# Fitting a nanobody to the helical face of an HPt domain

How can a binder cover exposed hydrocarbon without stranding the polar groups beside it? That was the problem posed by this site on a bacterial HPt domain-containing protein, where leucines and isoleucines lay next to serine, asparagine, histidine and lysine.

Target sequence: MNELKYDIKKIVEFLGGGIDETIIASLIGIFVSSVNDEFPAFAEAVAADDRSAIHKIGHKLKGSSANLGFEYFRKLCEDLEQHARNDLDFDYKAAFEQLGTEKQSIEEWFDSVKADYGL

Starting nanobody: EVQLVESGGGLVEAGGSLRLSCVASGLTFSTYNMAWFRQVPGQEREFVSHISWDGKNIYYADSVKGRFTISRDNAKNAMYLQMNELKPDDTAVYYCAAGEGDTPFVINPRAADFWGQGTQVTVSS

Here is the predicted structure of the unmutated complex.
Amino acid sequence: MNELKYDIKKIVEFLGGGIDETIIASLIGIFVSSVNDEFPAFAEAVAADDRSAIHKIGHKLKGSSANLGFEYFRKLCEDLEQHARNDLDFDYKAAFEQLGTEKQSIEEWFDSVKADYGL
Amino acid sequence: EVQLVESGGGLVEAGGSLRLSCVASGLTFSTYNMAWFRQVPGQEREFVSHISWDGKNIYYADSVKGRFTISRDNAKNAMYLQMNELKPDDTAVYYCAAGEGDTPFVINPRAADFWGQGTQVTVSS
């Protein structure tokens, strides 16, 4: 049996089962769009070691991913955010690379299922 | 300092109505997405309703859809929840929550940056 990495029905269960799948699919679309809009500035902040910008963008994307239970994405954002908030030495570039891989994984999955919800 | 203050809770008979208010201070209210959550002792906070900063995106939990109406008045720094056709299962502490406007929505407690202290709603049968 193959277990899907992402599944809209599992996200509905994560949220307690009280929100329609079509609404969840729309919110995933908004999340993906928000990540795409922020990612260039996030990459620039990491390249420039701009701790203030890393903290602010990491916080935003942590919050939006937490809504939908994208836990690995959320944890990577939290790691970037917390280290930058506290002005700590940390491999920001490596963590951001992992975040980029996870972003692409979510996008590819959502592209494969969004038509089922009219998106 | 940010404060969210809920009011309007109380005891009501099944089938009755209540209107909850949440008044915000210490933030630029018109830039915040707002949500209502509720909690029964021993359970996690449960999503009730969401309204975006501009009022254009409104979501409801399935259990309250058609009975509850969320609204906001940015001039008064306030959000409201009109609760009609109340059922005993609606008994809970109701919490107002805010997420920064650059967070696109607030449907999970983990996405909220600020919380009120809650107002008790009790629906008797």
């Amino acid at each position: 049996m193959n277990e899907l990495k992402y599944d809209i029905k599992k996200i509905v269960e994560f949220l307690g089962g009280g929100i329609d799948e079509t609404i969840i699919a729309s919110l995933i679309g908004i999340f993906v769009s928000s990540v795409n809009d922020e990612f260039p500035a996030f990459a620039e902040a990491v390249a420039a070691d701009d701790r203030s910008a890393i903290h602010k963008i990491g916080h935003k994307l942590k919050g939006s991913s937490a809504n939908l239970g994208f836990e690995y994405f959320r944890k990577l954002c939290e790691d970037l955010e917390q280290h930058a908030r506290n002005d700590l030495d940390f491999d920001y570039k490596a963590a951001f690379e992992q975040l980029g891989t996870e972003k692409q994984s979510i996008e590819e999955w959502f592209d494969s299922v969004k038509a089922d919800y009219g998106l | 300092e940010v404060q969210l203050v809920e009011s309007g809770g109380g005891l009501v008979e099944a089938g009755g109505s209540l209107r909850l208010s949440c008044v915000a201070s210490g933030l630029t209210f018109s830039t915040y997405n707002m949500a209502w959550f509720r909690q029964v002792p021993g359970q996690e906070r449960e999503f009730v309703s969401h309204i975006s900063w501009d009022g254009k995106n409104i979501y409801y939990a399935d259990s309250v859809k058609g009975r509850f109406t969320i609204s906001r008045d940015n001039a008064k720094n306030a959000m409201y929840l009109q609760m009609n056709e109340l059922k005993p299962d609606d008994t809970a502490v109701y919490y107002c929550a805010a997420g920064e406007g650059d967070t696109p929505f607030v449907i999970n407690p983990r996405a909220a940056d600020f919380w009120g202290q809650g107002t008790q709603v009790t629906v008797s049968s």

Every structure here was modelled, and every effect on binding was computed from those models rather than measured. Residues were numbered sequentially along each chain, without an antibody numbering scheme. Each round made one or two swaps in the working design, the best nanobody up to that point.

## CDR3 and CDR2 against the helices

Round 1 paired I107L with N108I in CDR3. I107 had touched target I19 and L27, while N108 had rested against target F14 and L15 and hydrogen-bonded to the A66 backbone. Both had backbone hydrogen bonds to target N67. Relative to the starting design, the pair seemed to disfavor complex formation in the model. No reliable pose emerged. Losing the asparagine amide may have mattered, but the swaps were not separated.

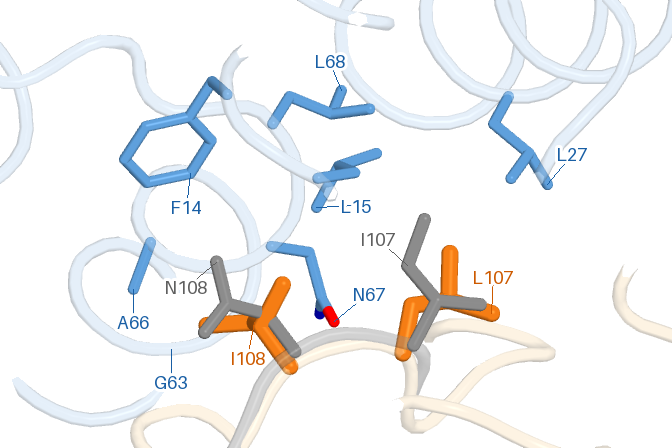
I107L and N108I are overlaid on the earlier pose near target L27, A66 and N67, with old side chains gray, new ones orange and target residues blue. These views use one predicted model apiece and draw its polar contacts as dashes; a bond that most other predictions lack is treated as absent in the text.

Round 2 tried T103L and A111T in CDR3. T103 had grazed target K60, G63, S64 and N67, and A111 had leaned on N67. Owing to these swaps, the complex was predicted to weaken. Its geometry was uncertain, though either larger side chain could have caused crowding.

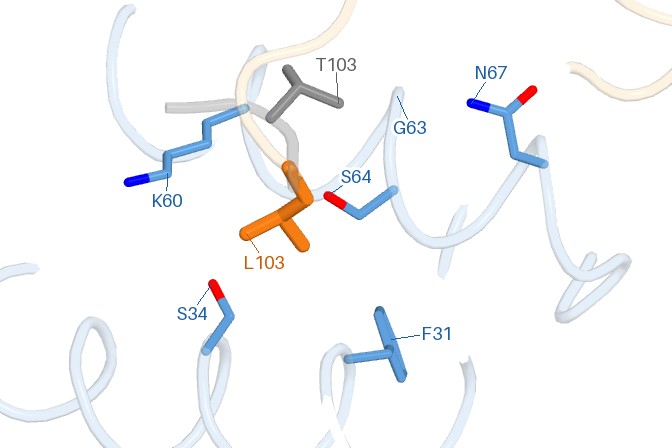
T103L is shown beside target K60, G63, S64 and N67.

Round 3 combined Y59K in CDR2 with D113Y in CDR3. Y59 had covered target I23 and L27, whereas D113 had only brushed target H59. Introduced into the working design, the pair produced a large loss in predicted binding. The nanobody could not be placed reliably. Putting a charge where a ring had covered hydrocarbon was one plausible cost.

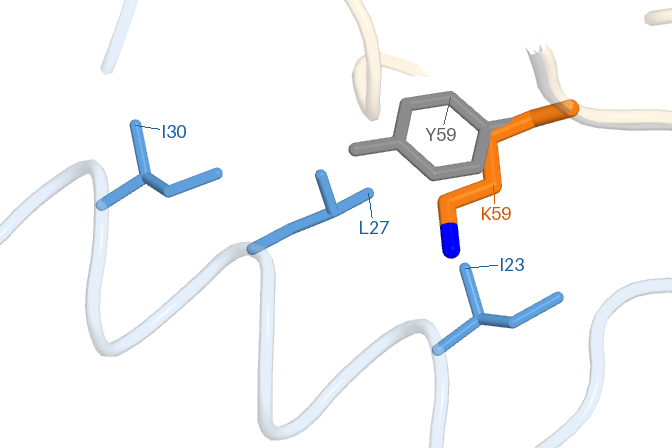
Y59K is overlaid on the earlier pose near target I23, L27 and I30.

Round 4 made T103W alone, replacing the threonine that skimmed target G63 and its neighbors. Predicted binding was worse than that of the working design. No clear pose resulted, and the indole was probably too bulky so near the helix.

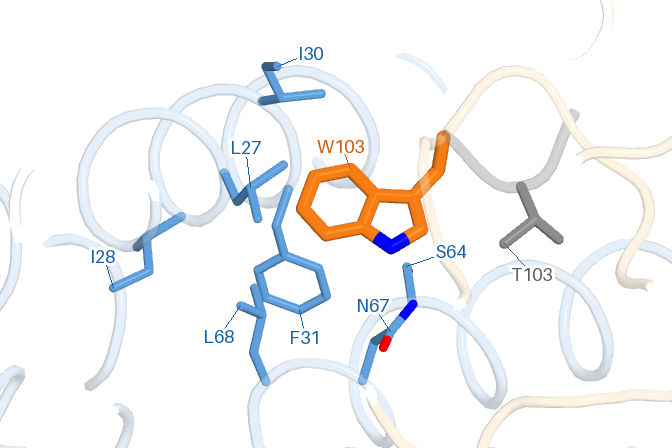
T103W appears with target L27, F31, S64 and N67.

Round 5 joined F105M to I107F. In CDR3, F105 had nestled against target L27, I30, N67 and L68, with I107 sharing L27 and N67. Modelled engagement of the target waned sharply, leaving no dependable pose. Both replacements were hydrophobic, which suggested that this patch also demanded a particular shape.

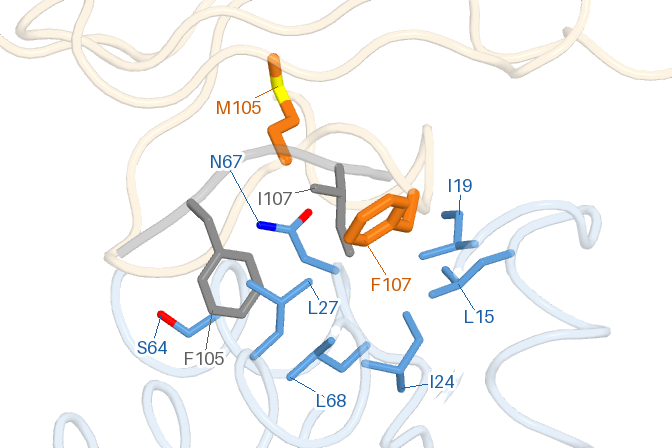
F105M and I107F are drawn among target I19, L27, N67 and L68.

Round 6 coupled F105M with R110Y, changing that same ring and a CDR3 arginine that formed a salt bridge with target E71 near the like-charged R74. Relative to the working design, the pair was predicted to strongly disfavor complex formation. The new contacts were unresolved. Two setbacks involving F105M hinted that the ring mattered, although neither isolated it.

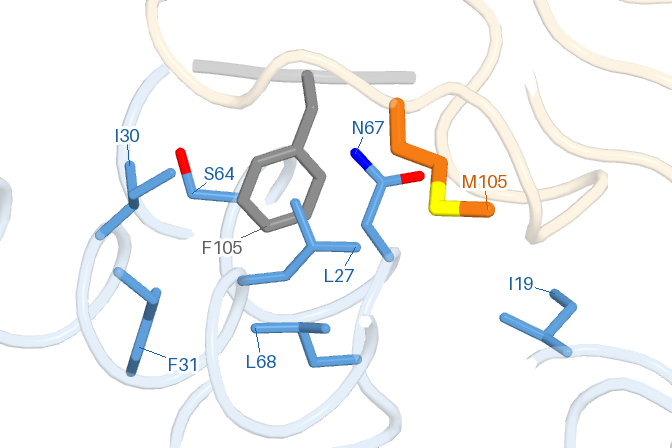
F105M is shown with target L27, I30, F31 and L68.

## CDR3 along the histidine-bearing helix

Round 7 introduced P104L and D113L. P104 had sat against target I30 and S64, and D113 had scarcely reached target H59. Owing to the pair, the modelled complex strengthened, and both swaps entered the working design.

L104 met target S34 and S64, while L113 had no lasting contact. Binder E100 now touched target H59, binder D62 shifted its packing from target G18 to the like-charged D20, and binder R110 no longer sat close to target R74. Removing proline may have let the loop resettle, but the credit could not be divided.

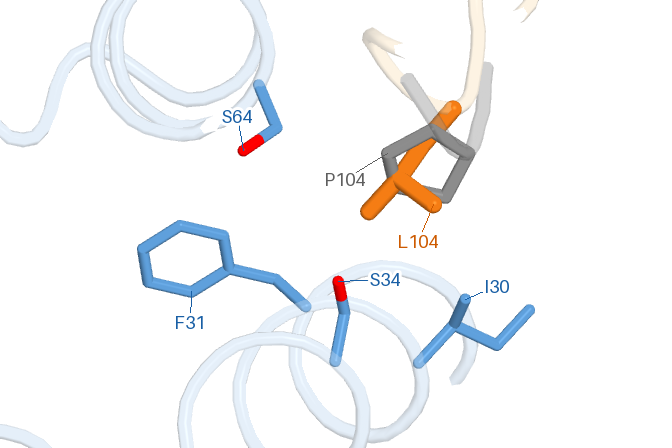
P104L appears beside target I30, F31, S34 and S64.

Round 8 made T103S, where the threonine now rested on target G63. Introduced into the working design, the swap produced a gain in predicted binding and was kept. Serine preserved that contact, and binder R110 gained a hydrogen bond to the target's F14 backbone. Glycine leaves a helix backbone exposed, and shedding a methyl group perhaps eased the approach to it.

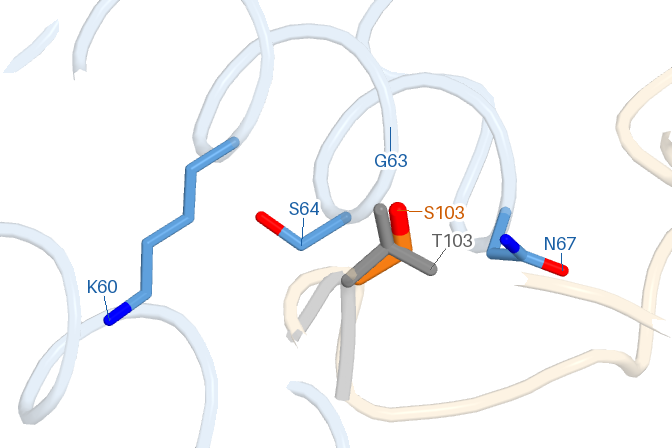
T103S is drawn with target K60, G63, S64 and N67.

Round 9 combined G101K and D102V in CDR3. G101 had no regular partner, and D102 had lain against target K60. Computed binding was better than that of the working design, so both were carried forward. K101 found no steady partner either, V102 stayed on K60, and binder L104 lost target S34. These contacts did not explain the gain.

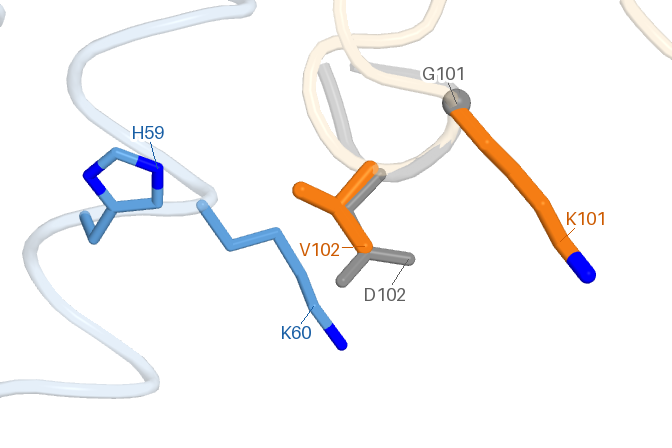
G101K and D102V are shown near target H59 and K60.

Round 10 tried L104V with R110W. L104 had touched target S64, while R110 by then only grazed target F14. Predicted engagement waned steeply, and no trustworthy pose emerged. Valine's shorter, branched side chain or tryptophan's bulk could have disturbed the loop.

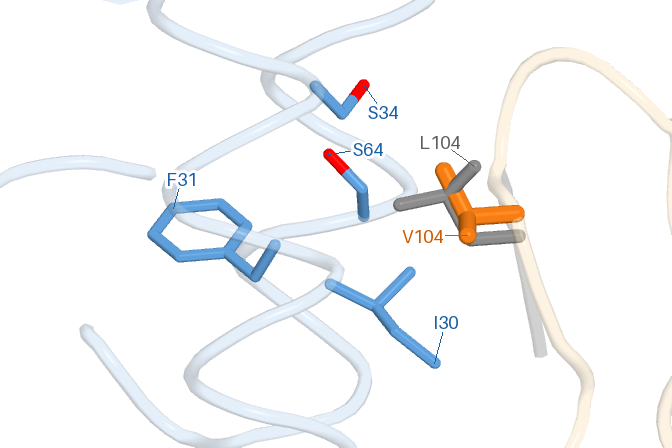
L104V appears with target I30, F31, S34 and S64.

## Around target N67 and G63

Round 11 made I107L alone. The isoleucine had fitted against target L15, L27 and N67. Relative to the working design, the swap seemed to strongly disfavor complex formation in the model. No settled pose was found. Because leucine is an isomer of isoleucine, the position of the branch probably mattered.

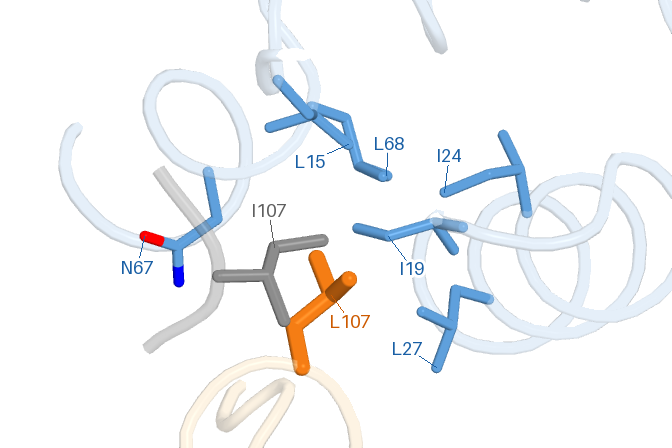
I107L is drawn among target L15, I19, L27 and N67.

Round 12 tested S103L at the contact with target G63. Owing to this swap, the complex was expected to weaken greatly. The pose was undetermined, but the result fitted the idea of little room at this position.

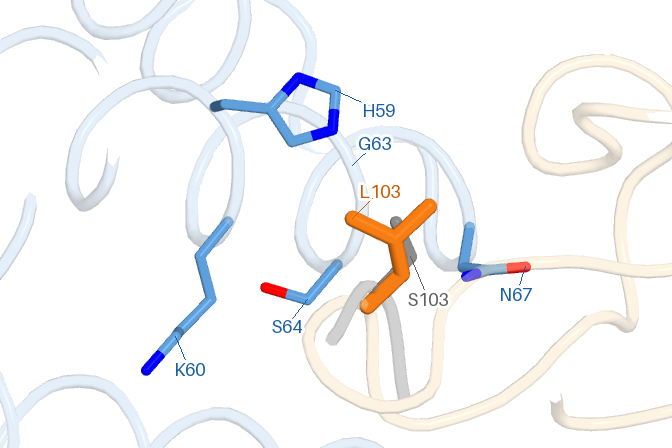
S103L is shown beside target K60, G63 and S64.

Round 13 made A111W, where the alanine had tucked against target A66 and N67. Introduced into the working design, it produced a large loss in computed binding. No convincing placement remained, presumably because an indole could not fit where a methyl had.

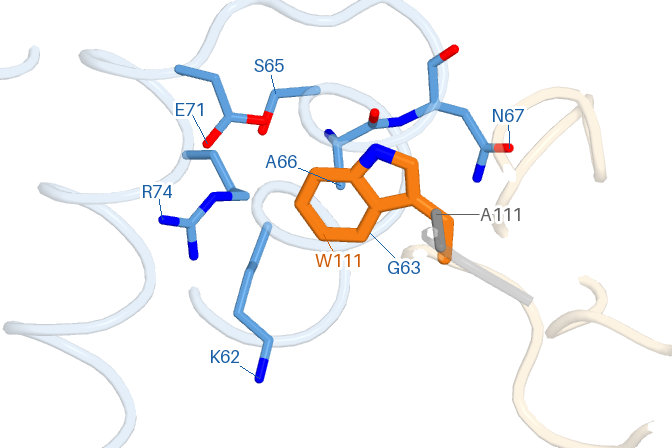
A111W is overlaid on the earlier pose near target A66, N67 and E71.

## Between the target helices

Round 14 paired S103A with F105W. S103 had touched target G63, and F105 had covered target L27, I30, N67 and L68. Predicted binding was far worse than that of the working design. Yet those contacts all survived, and W105 added target F31. The contacts gave no explanation, though the missing hydroxyl or the larger ring might have been responsible.

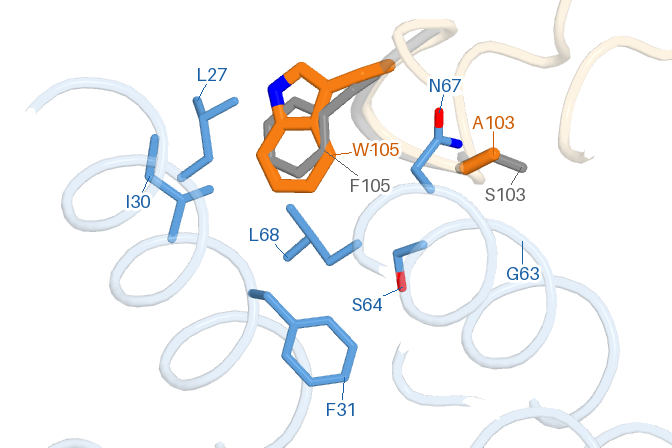
S103A and F105W appear with target L27, F31, G63 and N67.

Round 15 made L104Y, replacing the leucine on target S64. Modelled engagement waned markedly. Tyrosine met target I30 and S34 instead, while binder F105, A111 and D62 lost their packing on target I30, A66 and D20, respectively. The ring seemed to have unseated other parts of the interface.

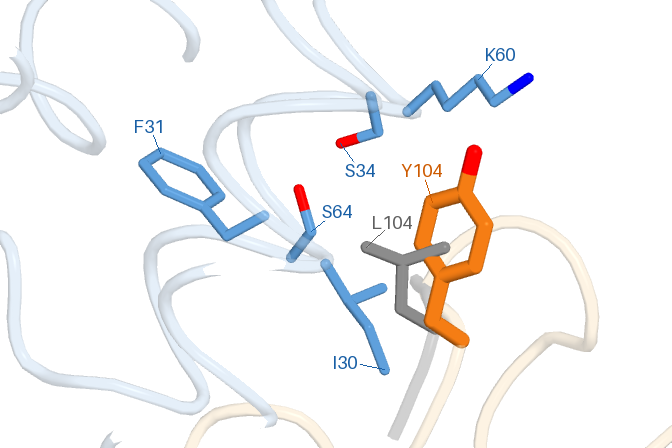
L104Y is drawn beside target I30, S34 and S64.

Round 16 combined L104E and I107V. L104 had rested on target S64, and I107 on target L15, L27 and N67. Relative to the working design, the pair was computed to strongly disfavor complex formation. E104 touched target I30, hydrogen-bonded to S34 and formed a salt bridge with K60, but V107 lost target L15 and binder A111 lost target A66. The new polar bonds may not have repaid the lost packing and the cost of stripping water from glutamate.

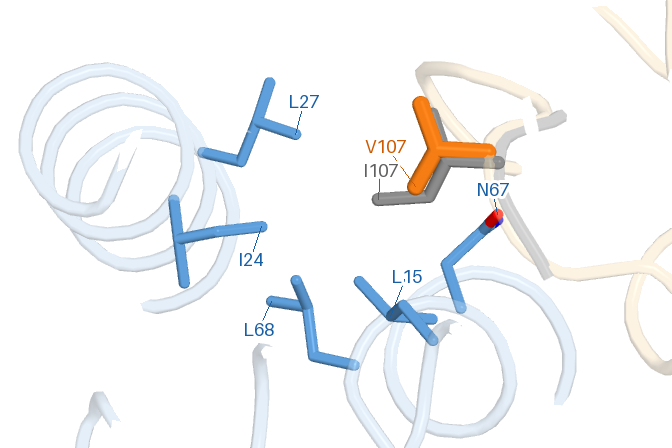
I107V is shown with target L15, L27 and N67.

Round 17 tried S103D, again at the serine facing target G63. Owing to the swap, the predicted complex weakened. Aspartate kept that contact, but binder E100 lost its packing on target H59. A larger, charged group probably suited this close approach less well.

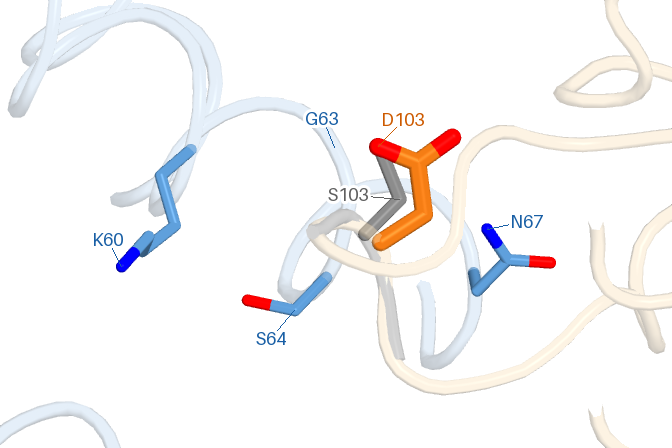
S103D appears near target K60, G63, S64 and N67.

## What the target favored

The best design came from round 9. It carried G101K, D102V, T103S, P104L and D113L, and was predicted to bind far better than the start, with a confidently modelled interface.

Final sequence: EVQLVESGGGLVEAGGSLRLSCVASGLTFSTYNMAWFRQVPGQEREFVSHISWDGKNIYYADSVKGRFTISRDNAKNAMYLQMNELKPDDTAVYYCAAGEKVSLFVINPRAALFWGQGTQVTVSS

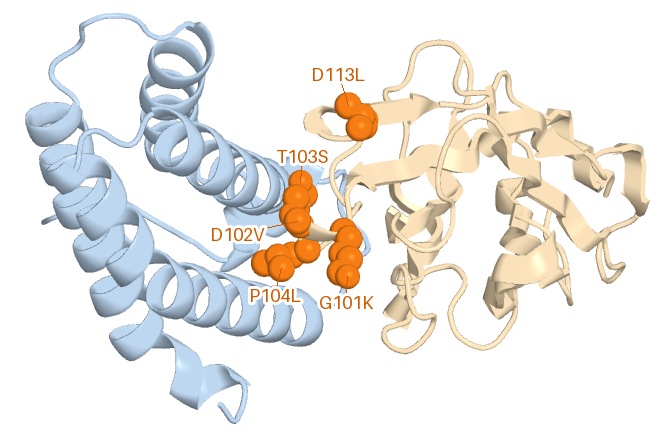
The whole final complex is shown with the target pale blue, the binder pale orange and the side chains changed from the start as orange spheres.

The predictions favored an interface carried by CDR3, with the backbones of binder F105, I107 and N108 all hydrogen-bonded to target N67. Phenylalanine at 105 and isoleucine at 107 covered the hydrophobic patch around target L27, and the amide at 108 reached the target's A66 backbone. Outside that loop, aromatic F47 and Y59 covered target I19, I23 and L27, while binder D62 made a backbone hydrogen bond with target G18.

Along the histidine-bearing helix, the predictions preferred small side chains at the closest approaches, with serine at binder position 103 and alanine at 111. Leucine at 104 and valine at 102 sat well on target S64 and K60, although each arrived with another swap, and binder E100 hydrogen-bonded to target H59.

The models argued against bulk at 103 or 111, negative charge at 103, tyrosine at 104 and altered branching at 107. Paired swaps also cautioned against replacing binder Y59, F105 or N108. Overall, they favored a close fit of shape over an extra contact or salt bridge.